Side-chain swaps in a minibinder against CtsR

The target is the transcriptional regulator CtsR from Halobacteroidaceae: MKSLSDNIEEYIKGLLKVNNTIKIQRNKLADKFNCVPSQINYVLQTRFSFEKGYIIESYRGGNGYIKVTKIRLNINQNIINRLYNMIGDYINQKQAFSLIERLFEEEIISFSEKLLLEAMVNRDSIGLSLPTRDSVRARLLKNVLQTLLRVKR

The starting design is a helical minibinder of 67 residues: NDSSERFLRILRSLAFALAEVKREGENSDEVRELIRSMRRILKAVVKAVGNGEGEEVLRLFDSLLSN

Structure prediction before any mutation:
């Protein structure tokens, strides 16, 4: 048996299949599911958080309403995020070149950008002893991935 | 244009990241040599790709070395 929260979640997700943005009156939703408005707030806070890919905007006045927006990250941003999370505190040159090649093969970066990144992670460029070299390489590469997320996909 | 602008933004962000490494490394000779080597190699890349504004951005690396 699905919980009340599961049923509310399914209903809202069903509406979001048609449109990326919906408006919901909290009181009407609570009436539909025969629950209190605080239960609706709980579902929105736990099942529709920013970390789960949603934006919640509350508007007061009258009965008030809630705007729920599904964030749709493009494929490039998802790939960049995955690669960023794969970089730990250290990355060696071979691993870094593989990551850069993946970005180029997915057409996330241009050839000029590939040359720049390969030069950045090269052991001759960093010129430090291990393990500091691999630590600095990881930091530089993470910084570039964040820059790619900010500027464009 | 967006590829050229993004190329320059990446280059700037690298300079800022190296400034942070320098600050944490107590301005050691090893970190200064890292910045010098990086600048030299990146200058060759900037020239090869033909990005004229890239030479100006590389001066951020010179500022790091002068401190």
């Amino acid at each position: 048996m699905k919980s009340l929260s599961d049923n509310i979640e399914e209903y809202i997700k069903g509406l979001l299949k048609v449109n990326n943005t919906i408006k919901i009156q909290r009181n009407k939703l609570a009436d539909k599911f025969n629950c209190v408005p605080s239960q609706i707030n709980y579902v929105l806070q736990t099942r529709f958080s920013f970390e789960k890919g949603y934006i919640i905007e509350s508007y007061r006045g009258g009965n008030g309403y809630i705007k729920v927006t599904k964030i749709r990250l493009n494929i490039n941003q998802n790939i960049i995020n995955r690669l960023y999370n794969m970089i730990g505190d250290y990355i060696n040159q071979k691993q870094a070149f593989s990551l850069i090649e993946r970005l180029f093969e997915e057409e996330i970066i241009s050839f000029s950008e590939k040359l720049l990144l390969e030069a950045m992670v090269n052991r001759d460029s960093i010129g430090l002893s291990l393990p500091t070299r691999d630590s600095v390489r990881a930091r530089l590469l993470k910084n570039v991935l964040q820059t790619l997320l900010r500027v464009k996909r | 244009n967006d590829s050229s602008e993004r190329f320059l933004r990446i280059l700037r962000s690298l300079a800022f990241a190296l400034a942070e490494v320098k600050r944490e490394g107590e301005n050691s000779d090893e970190v200064r040599e890292l910045i010098r080597s990086m600048r030299r190699i990146l200058k060759a890349v900037v020239k090869a790709v033909g990005n004229g504004e890239g030479e100006e951005v590389l001066r951020l690396f010179d500022s790091l070395l002068s401190n």

The site is a largely helical surface where the target's nonpolar L116, M120, L140 and V144 lie among polar residues such as E113, R139 and N143. The binder's first helix runs along it, while its second reaches the stretch from D124 to L128. Below, residues numbered above 100 are the target's, and the rest are the binder's. Every structure and outcome here is a computed prediction, untested by experiment.

Is F7Y/R9H a predicted upgrade on the starting design? F7 rests against S112, E113 and L116, and R9 against V151. No, it is a large downgrade, and the variant cannot be placed reliably on the target. The added hydroxyl or the loss of arginine's reach could be responsible.

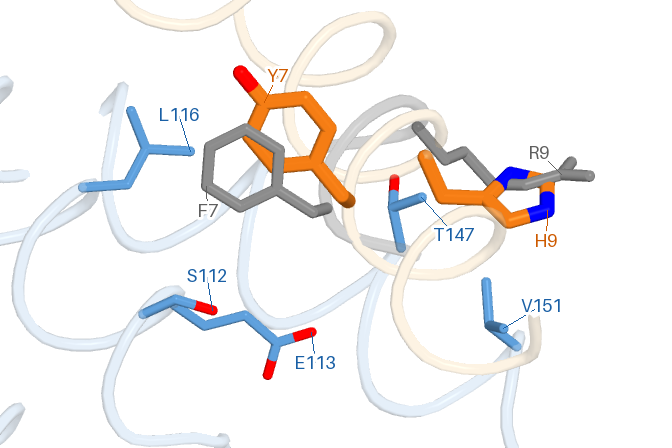
F7Y/R9H near target S112, E113, L116 and V151, with old side chains gray, new ones orange and target residues blue. The close-ups each come from a single predicted structure, whose polar contacts are dashed; the discussion ignores those that don't recur across predictions.

Would R6H/F7M/L34F be expected to bind more weakly than the starting design, or more strongly? R6 forms a salt bridge with E113, hydrogen-bonds to the I108 backbone and touches L148 and V151. F7 lies against S112, E113 and L116, and L34 against I126 and L128. Much more weakly, most likely. No dependable arrangement emerges, so contacts cannot single out a cause.

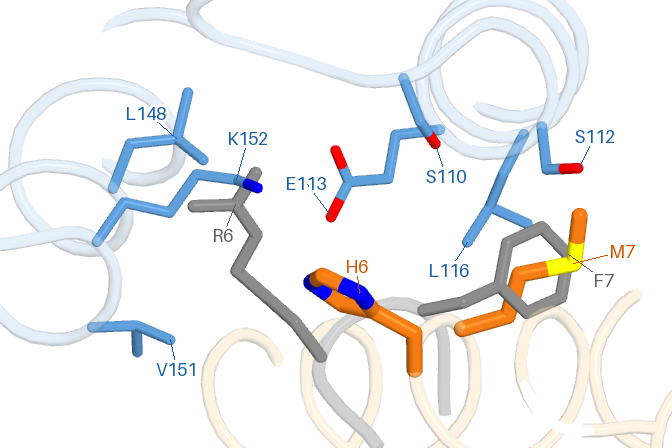
R6H and F7M near target S112, E113, L116 and L148.

Does I10V/E24K improve predicted binding? I10 sits against E113, L116 and V144, while E24 forms a salt bridge with R139. No, it is predicted to bind far worse, and its position is uncertain. Valine offers less nonpolar surface and lysine would put a positive charge near R139, so either could hurt.

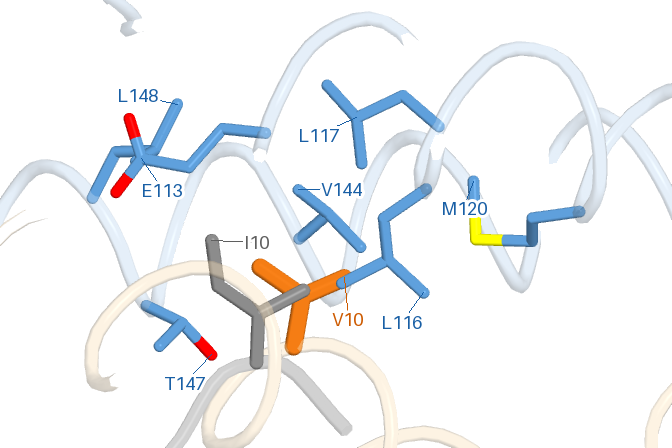
I10V, laid onto the earlier design's pose, near target E113, L116 and V144.

Is a colleague right to expect poorer binding from F7M/S13A/A17P? F7 touches S112, E113 and L116, S13 hydrogen-bonds to N143 and T147, and A17 rests on N143. Yes, the prediction is poorer. M7 keeps S112 and L116, A13 only grazes serine's partners, and P17 meets L140 and N143. Proline is a natural suspect because it breaks a helix's backbone hydrogen bonding, though it is not tested alone.

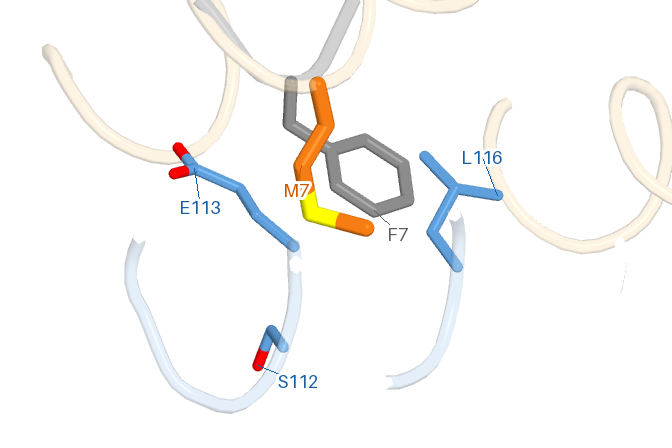
F7M near target S112, E113 and L116.

Would D2Y/L14V be preferred over the starting design for engaging the target? D2 has no lasting contact, and L14 lies against M120 and L140. No, the starting design is predicted to bind far better. Y2 finds S112, but V14 keeps only M120, and the hydrogen bond from S13 to T147 goes. Valine may be too short to span this nonpolar patch.

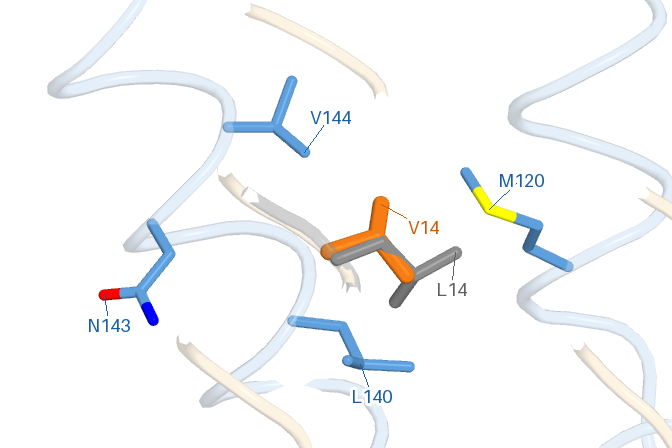
L14V near target M120, L140 and V144.

Is F7M/L34M/S37R a predicted upgrade? F7 contacts S112, E113 and L116, L34 contacts I126 and L128, and S37 touches S125. Yes, an upgrade, and all three swaps carry forward into the best design so far. M7 keeps the same partners, M34 adds V136, and R37 hydrogen-bonds to the backbone of D124, S125 and I126. Flexible methionine and arginine's several hydrogen-bond donors plausibly secure the second helix, though the credit cannot be divided. F7M also appeared in two losing candidates, so a group's result is no verdict on each member.

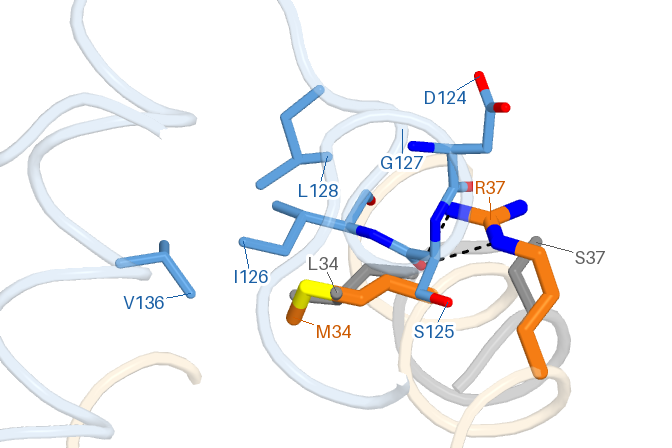
L34M and S37R near target D124, S125, I126, L128 and V136.

Would D2E/E20Q be expected to bind more weakly than the best design so far, or more strongly? D2 still has no regular partner, and E20 now only brushes R139. Probably neither, as the two come out roughly equal. E2 finds no partner either, and Q20 skims R139 and N143. These mild changes at the fringe seem to matter little and are not kept.

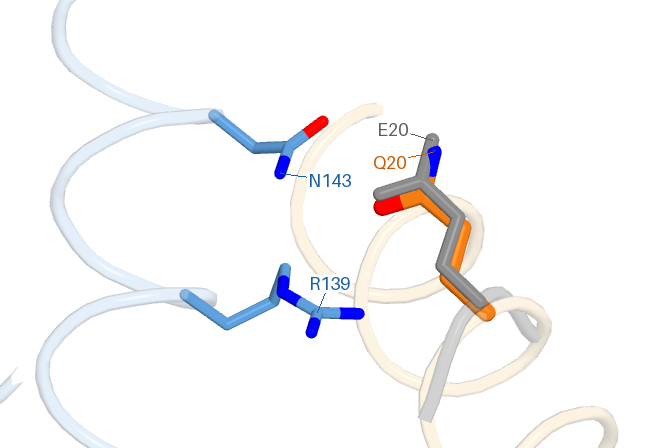
E20Q near target R139 and N143.

Does R6H/G54A improve predicted binding? R6 lies against E113 and L148, with a salt bridge to E113, while G54 in the third helix has no steady target contact. Yes, predicted binding goes up, and both swaps are kept. H6 fits against I109 and E113 and hydrogen-bonds to the latter. L14 gains L116 and L117, although R9 loses its hold on T147 and R150. The compact ring may let the helix settle better, or A54, still without a target contact, may steady the fold, since alanine favors helices more than glycine does.

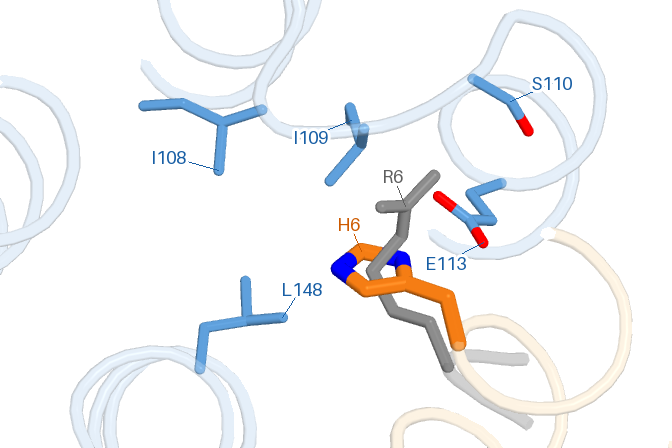
R6H near target I108, I109, E113 and L148.

Is a colleague right to expect I10Y/E24N/E30Q to bind more poorly than the best design so far? I10 touches E113 and L148, E24 pairs with R139, and E30 grazes L128. Yes, far more poorly in the prediction, with no trustworthy placement. Tyrosine may be too bulky for position 10, and neutral asparagine cannot keep the salt bridge.

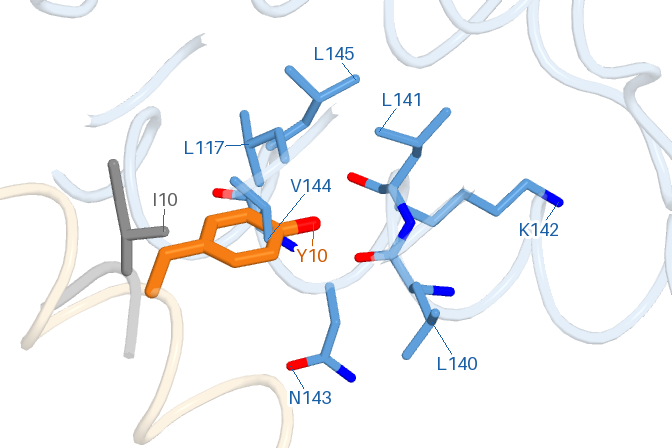
I10Y, laid onto the earlier design's pose, near target L117, L140 and V144.

Would I10L/S13V/E20W be preferred for engaging the target? I10 meets E113 and L148, and E20 brushes R139. S13 hydrogen-bonds to N143, T147 and the backbone of N143 and V144. No, the best design so far is predicted to bind far better, and the variant's position is unresolved. Branched valine may crowd the close approach at 13, but leucine's different shape and tryptophan's bulk are also possible causes.

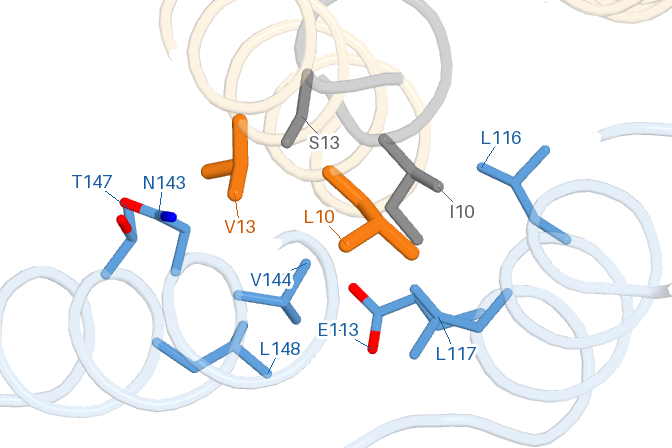
I10L and S13V near target E113, N143, V144, T147 and L148.

Is M7Y/I10M/S13D a predicted upgrade? M7 contacts S112 and E113, its backbone hydrogen-bonding to E113. I10 touches E113 and L148, and S13 bonds to N143, V144 and T147. No, it is a large downgrade with no credible bound arrangement. Partly burying aspartate's charge could be costly, and tyrosine at 7 has now appeared in two candidates that fare badly.

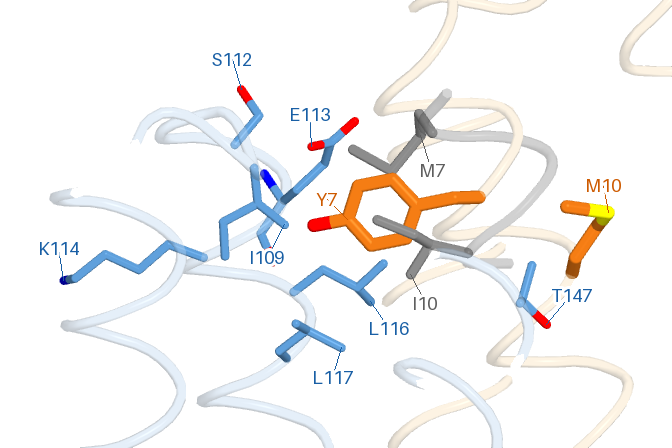
I10M and M7Y, laid onto the earlier design's pose, near target S112, E113, L116 and L117.

Would H6F/E24A be expected to bind more weakly than the best design so far, or more strongly? H6 rests on I109 and hydrogen-bonds to E113, and E24 pairs with R139. Much more weakly, most likely. F6 touches E113, L148, V151 and R153 but cannot make histidine's hydrogen bond, and A24 hardly reaches R139. M7 also loses its backbone bond to E113. Giving up polar links at both ends of the helix probably outweighs the added nonpolar contact.

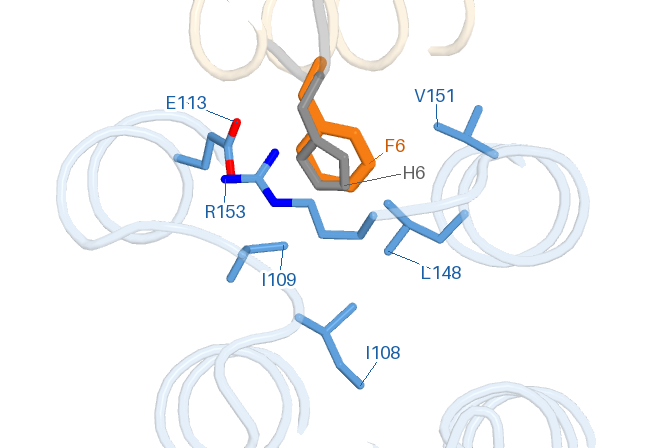
H6F near target I109, E113, L148, V151 and R153.

Does I10M/E20S improve predicted binding? I10 lies against E113 and L148, and E20 is only lightly in touch with R139. No, it is predicted to bind far worse. Yet M10 adds I109 and L117, and S20 hydrogen-bonds to R139, while L42 loses M120. The contacts do not explain so large a drop, a reminder that more contacts need not mean a better design.

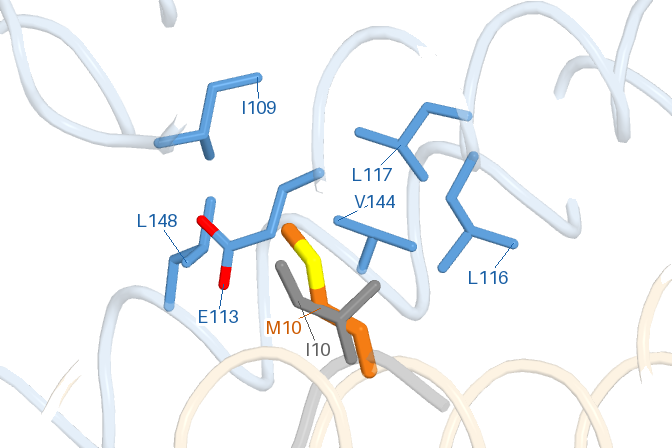
I10M near target I109, E113, L117 and L148.

Is a colleague right to expect poorer binding from L11A/L14A/L18F? L11 touches L116, L18 touches L140, and L14 nestles among L116, L117, M120, L140 and V144. Yes, the prediction is far poorer. A14 retains only M120, A11 and F18 keep no steady contact, and I41 and L42 both lose M120. The swaps probably hollow out the nonpolar center of the interface.

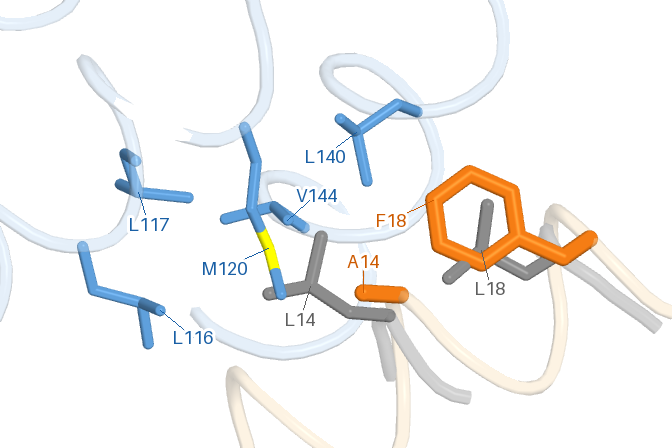
L14A and L18F near target L116, L117, M120, L140 and V144.

Would V21I/I41V be preferred for engaging the target? V21 rests on V136, and I41 on A119 and M120. No, the best design so far is predicted to bind better. I21 adds R139 and V41 keeps both partners, but L14 loses L116 and L117. Even one carbon added here and one removed there may shift the helices enough to loosen the central fit.

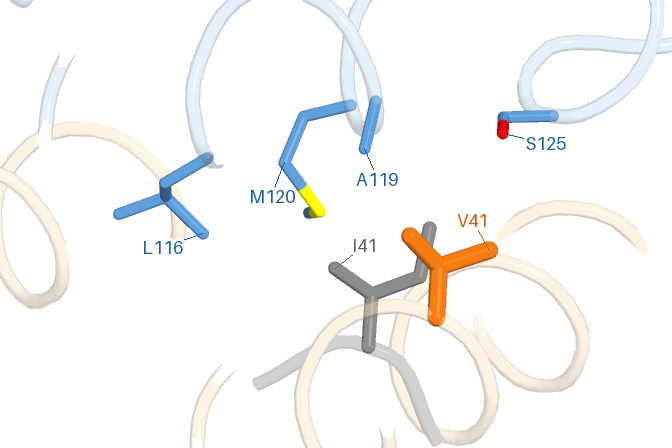
I41V near target L116, A119 and M120.

Is S13A/F61V a predicted upgrade? S13 hydrogen-bonds to N143, T147 and the backbone of N143 and V144, while F61 in the third helix has no regular target contact. Yes, an upgrade, and both swaps join the best design so far. A13 sits against N143, V144 and T147, H6 gains a hydrogen bond to the I108 backbone, and A17 reaches R139. Smallness may matter more than a hydroxyl at 13, and the earlier loss with S13A may reflect the accompanying proline. V61 stays off the target but could contribute through the fold.

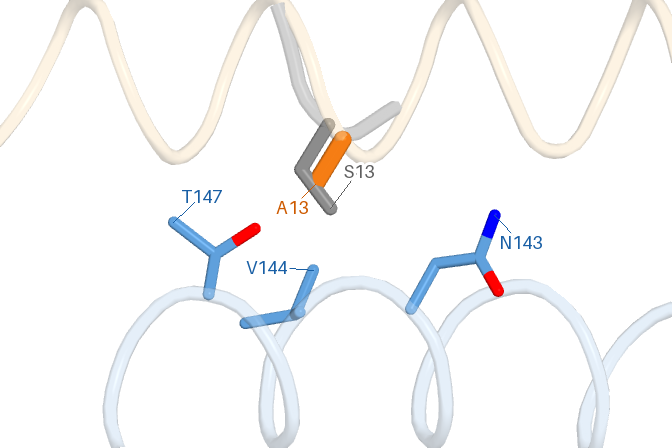
S13A near target N143, V144 and T147.

Would I10L/M34I/M38V be expected to bind more weakly than the best design so far, or more strongly? I10 contacts E113, V144 and L148, M34 contacts I126, L128 and V136, and M38 contacts M120 and I126. Much more weakly, most likely, and no reliable placement is found. Shorter, branched residues may lack the reach of the methionines, and position 10 again changes shape.

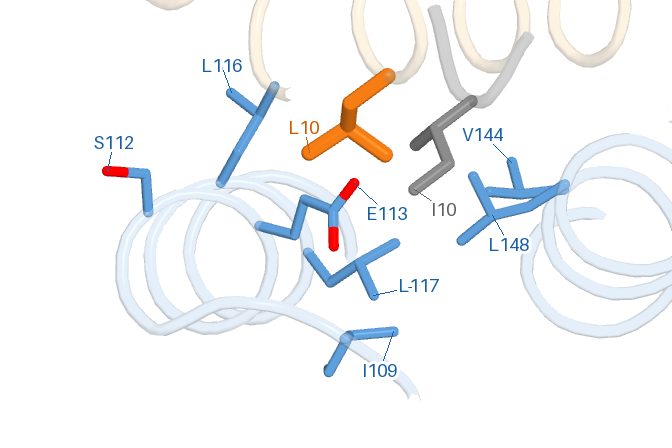
I10L near target E113, V144 and L148.

Does L11F/L14F improve predicted binding? L11 now only skims L116, while L14 touches L116, L117, M120, L140 and V144. No, it is predicted to bind far worse. F11 rests on L116 and F14 trades L116 for V121, but I10 loses V144 and L148, and H6 loses its bond to I108. The larger rings may prop the first helix away from the target.

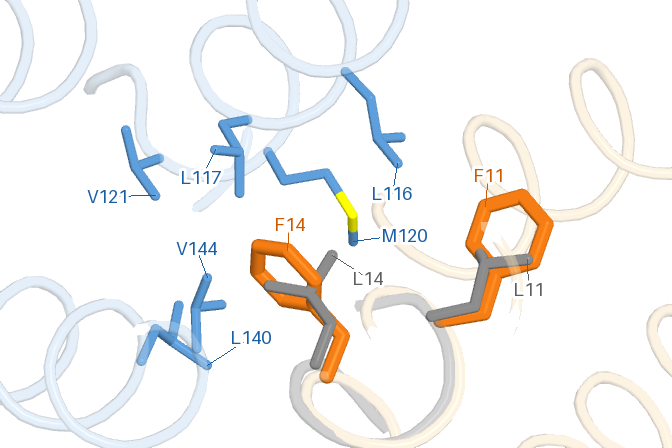
L11F and L14F near target L116, L117, M120, V121 and L140.

Is a colleague right to expect poorer binding from R9W/L14W/E26N? R9 touches T147, L14 fills its nonpolar patch, and E26, in a loop, grazes T132 and V136. Yes, far poorer by prediction. W9 meets V151, N26 has no steady partner, and W14 keeps only M120 and L140. I10 again loses V144 and L148. With both smaller and larger replacements appearing only in losing candidates, position 14 seems sized for leucine.

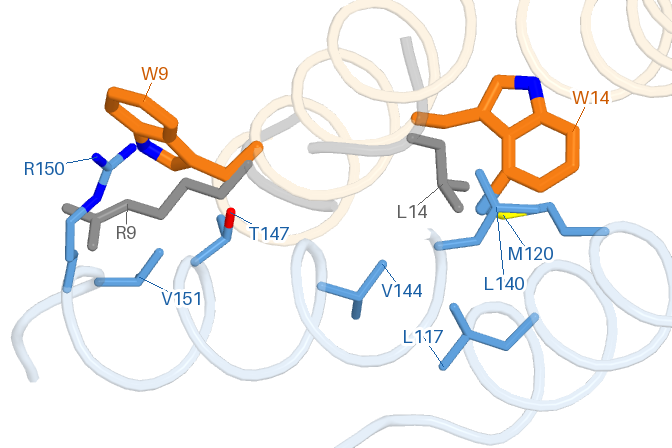
R9W and L14W near target M120, L140, V144, T147 and V151.

The best design overall carries R6H/F7M/S13A/L34M/S37R/G54A/F61V. It is predicted to bind far better than the starting design, with a confidently modelled interface: NDSSEHMLRILRALAFALAEVKREGENSDEVREMIRRMRRILKAVVKAVGNGEAEEVLRLVDSLLSN

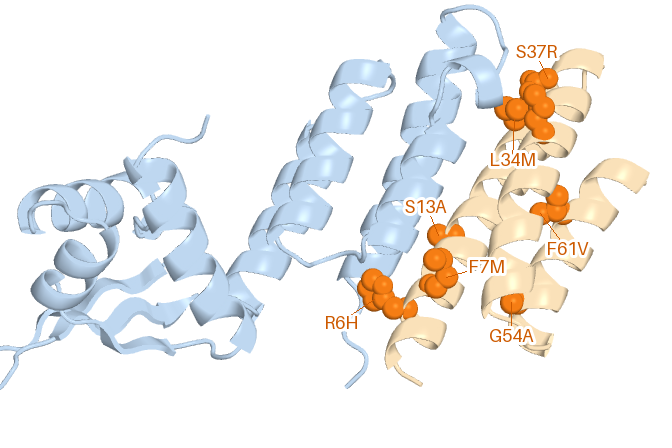
The whole final complex, with the target pale blue, the binder pale orange and side chains that differ from the start as orange spheres.

For this target, the predictions favor a closely fitted nonpolar center. L14 covers L116, L117, M120, L140 and V144, with I10 against E113, V144 and L148. Small alanines at 13 and 17 suit the close approach to N143, and M7 lies against S112 and E113. On the second helix, flexible M34 and M38 reach I126, while I41, L42 and V45 cover the surface around L116, A119 and M120.

Around that center, they favor well-placed polar partners: H6 for E113 and the I108 backbone, acidic E24 for R139, and long R37 for the backbone of D124 through I126. They disfavor resizing L14, replacing I10, losing the acid at 24, putting tyrosine at 7 or proline at 17, and giving 13 a branched or charged side chain. Because every candidate combines swaps, these preferences are inferences from patterns rather than effects shown for single residues.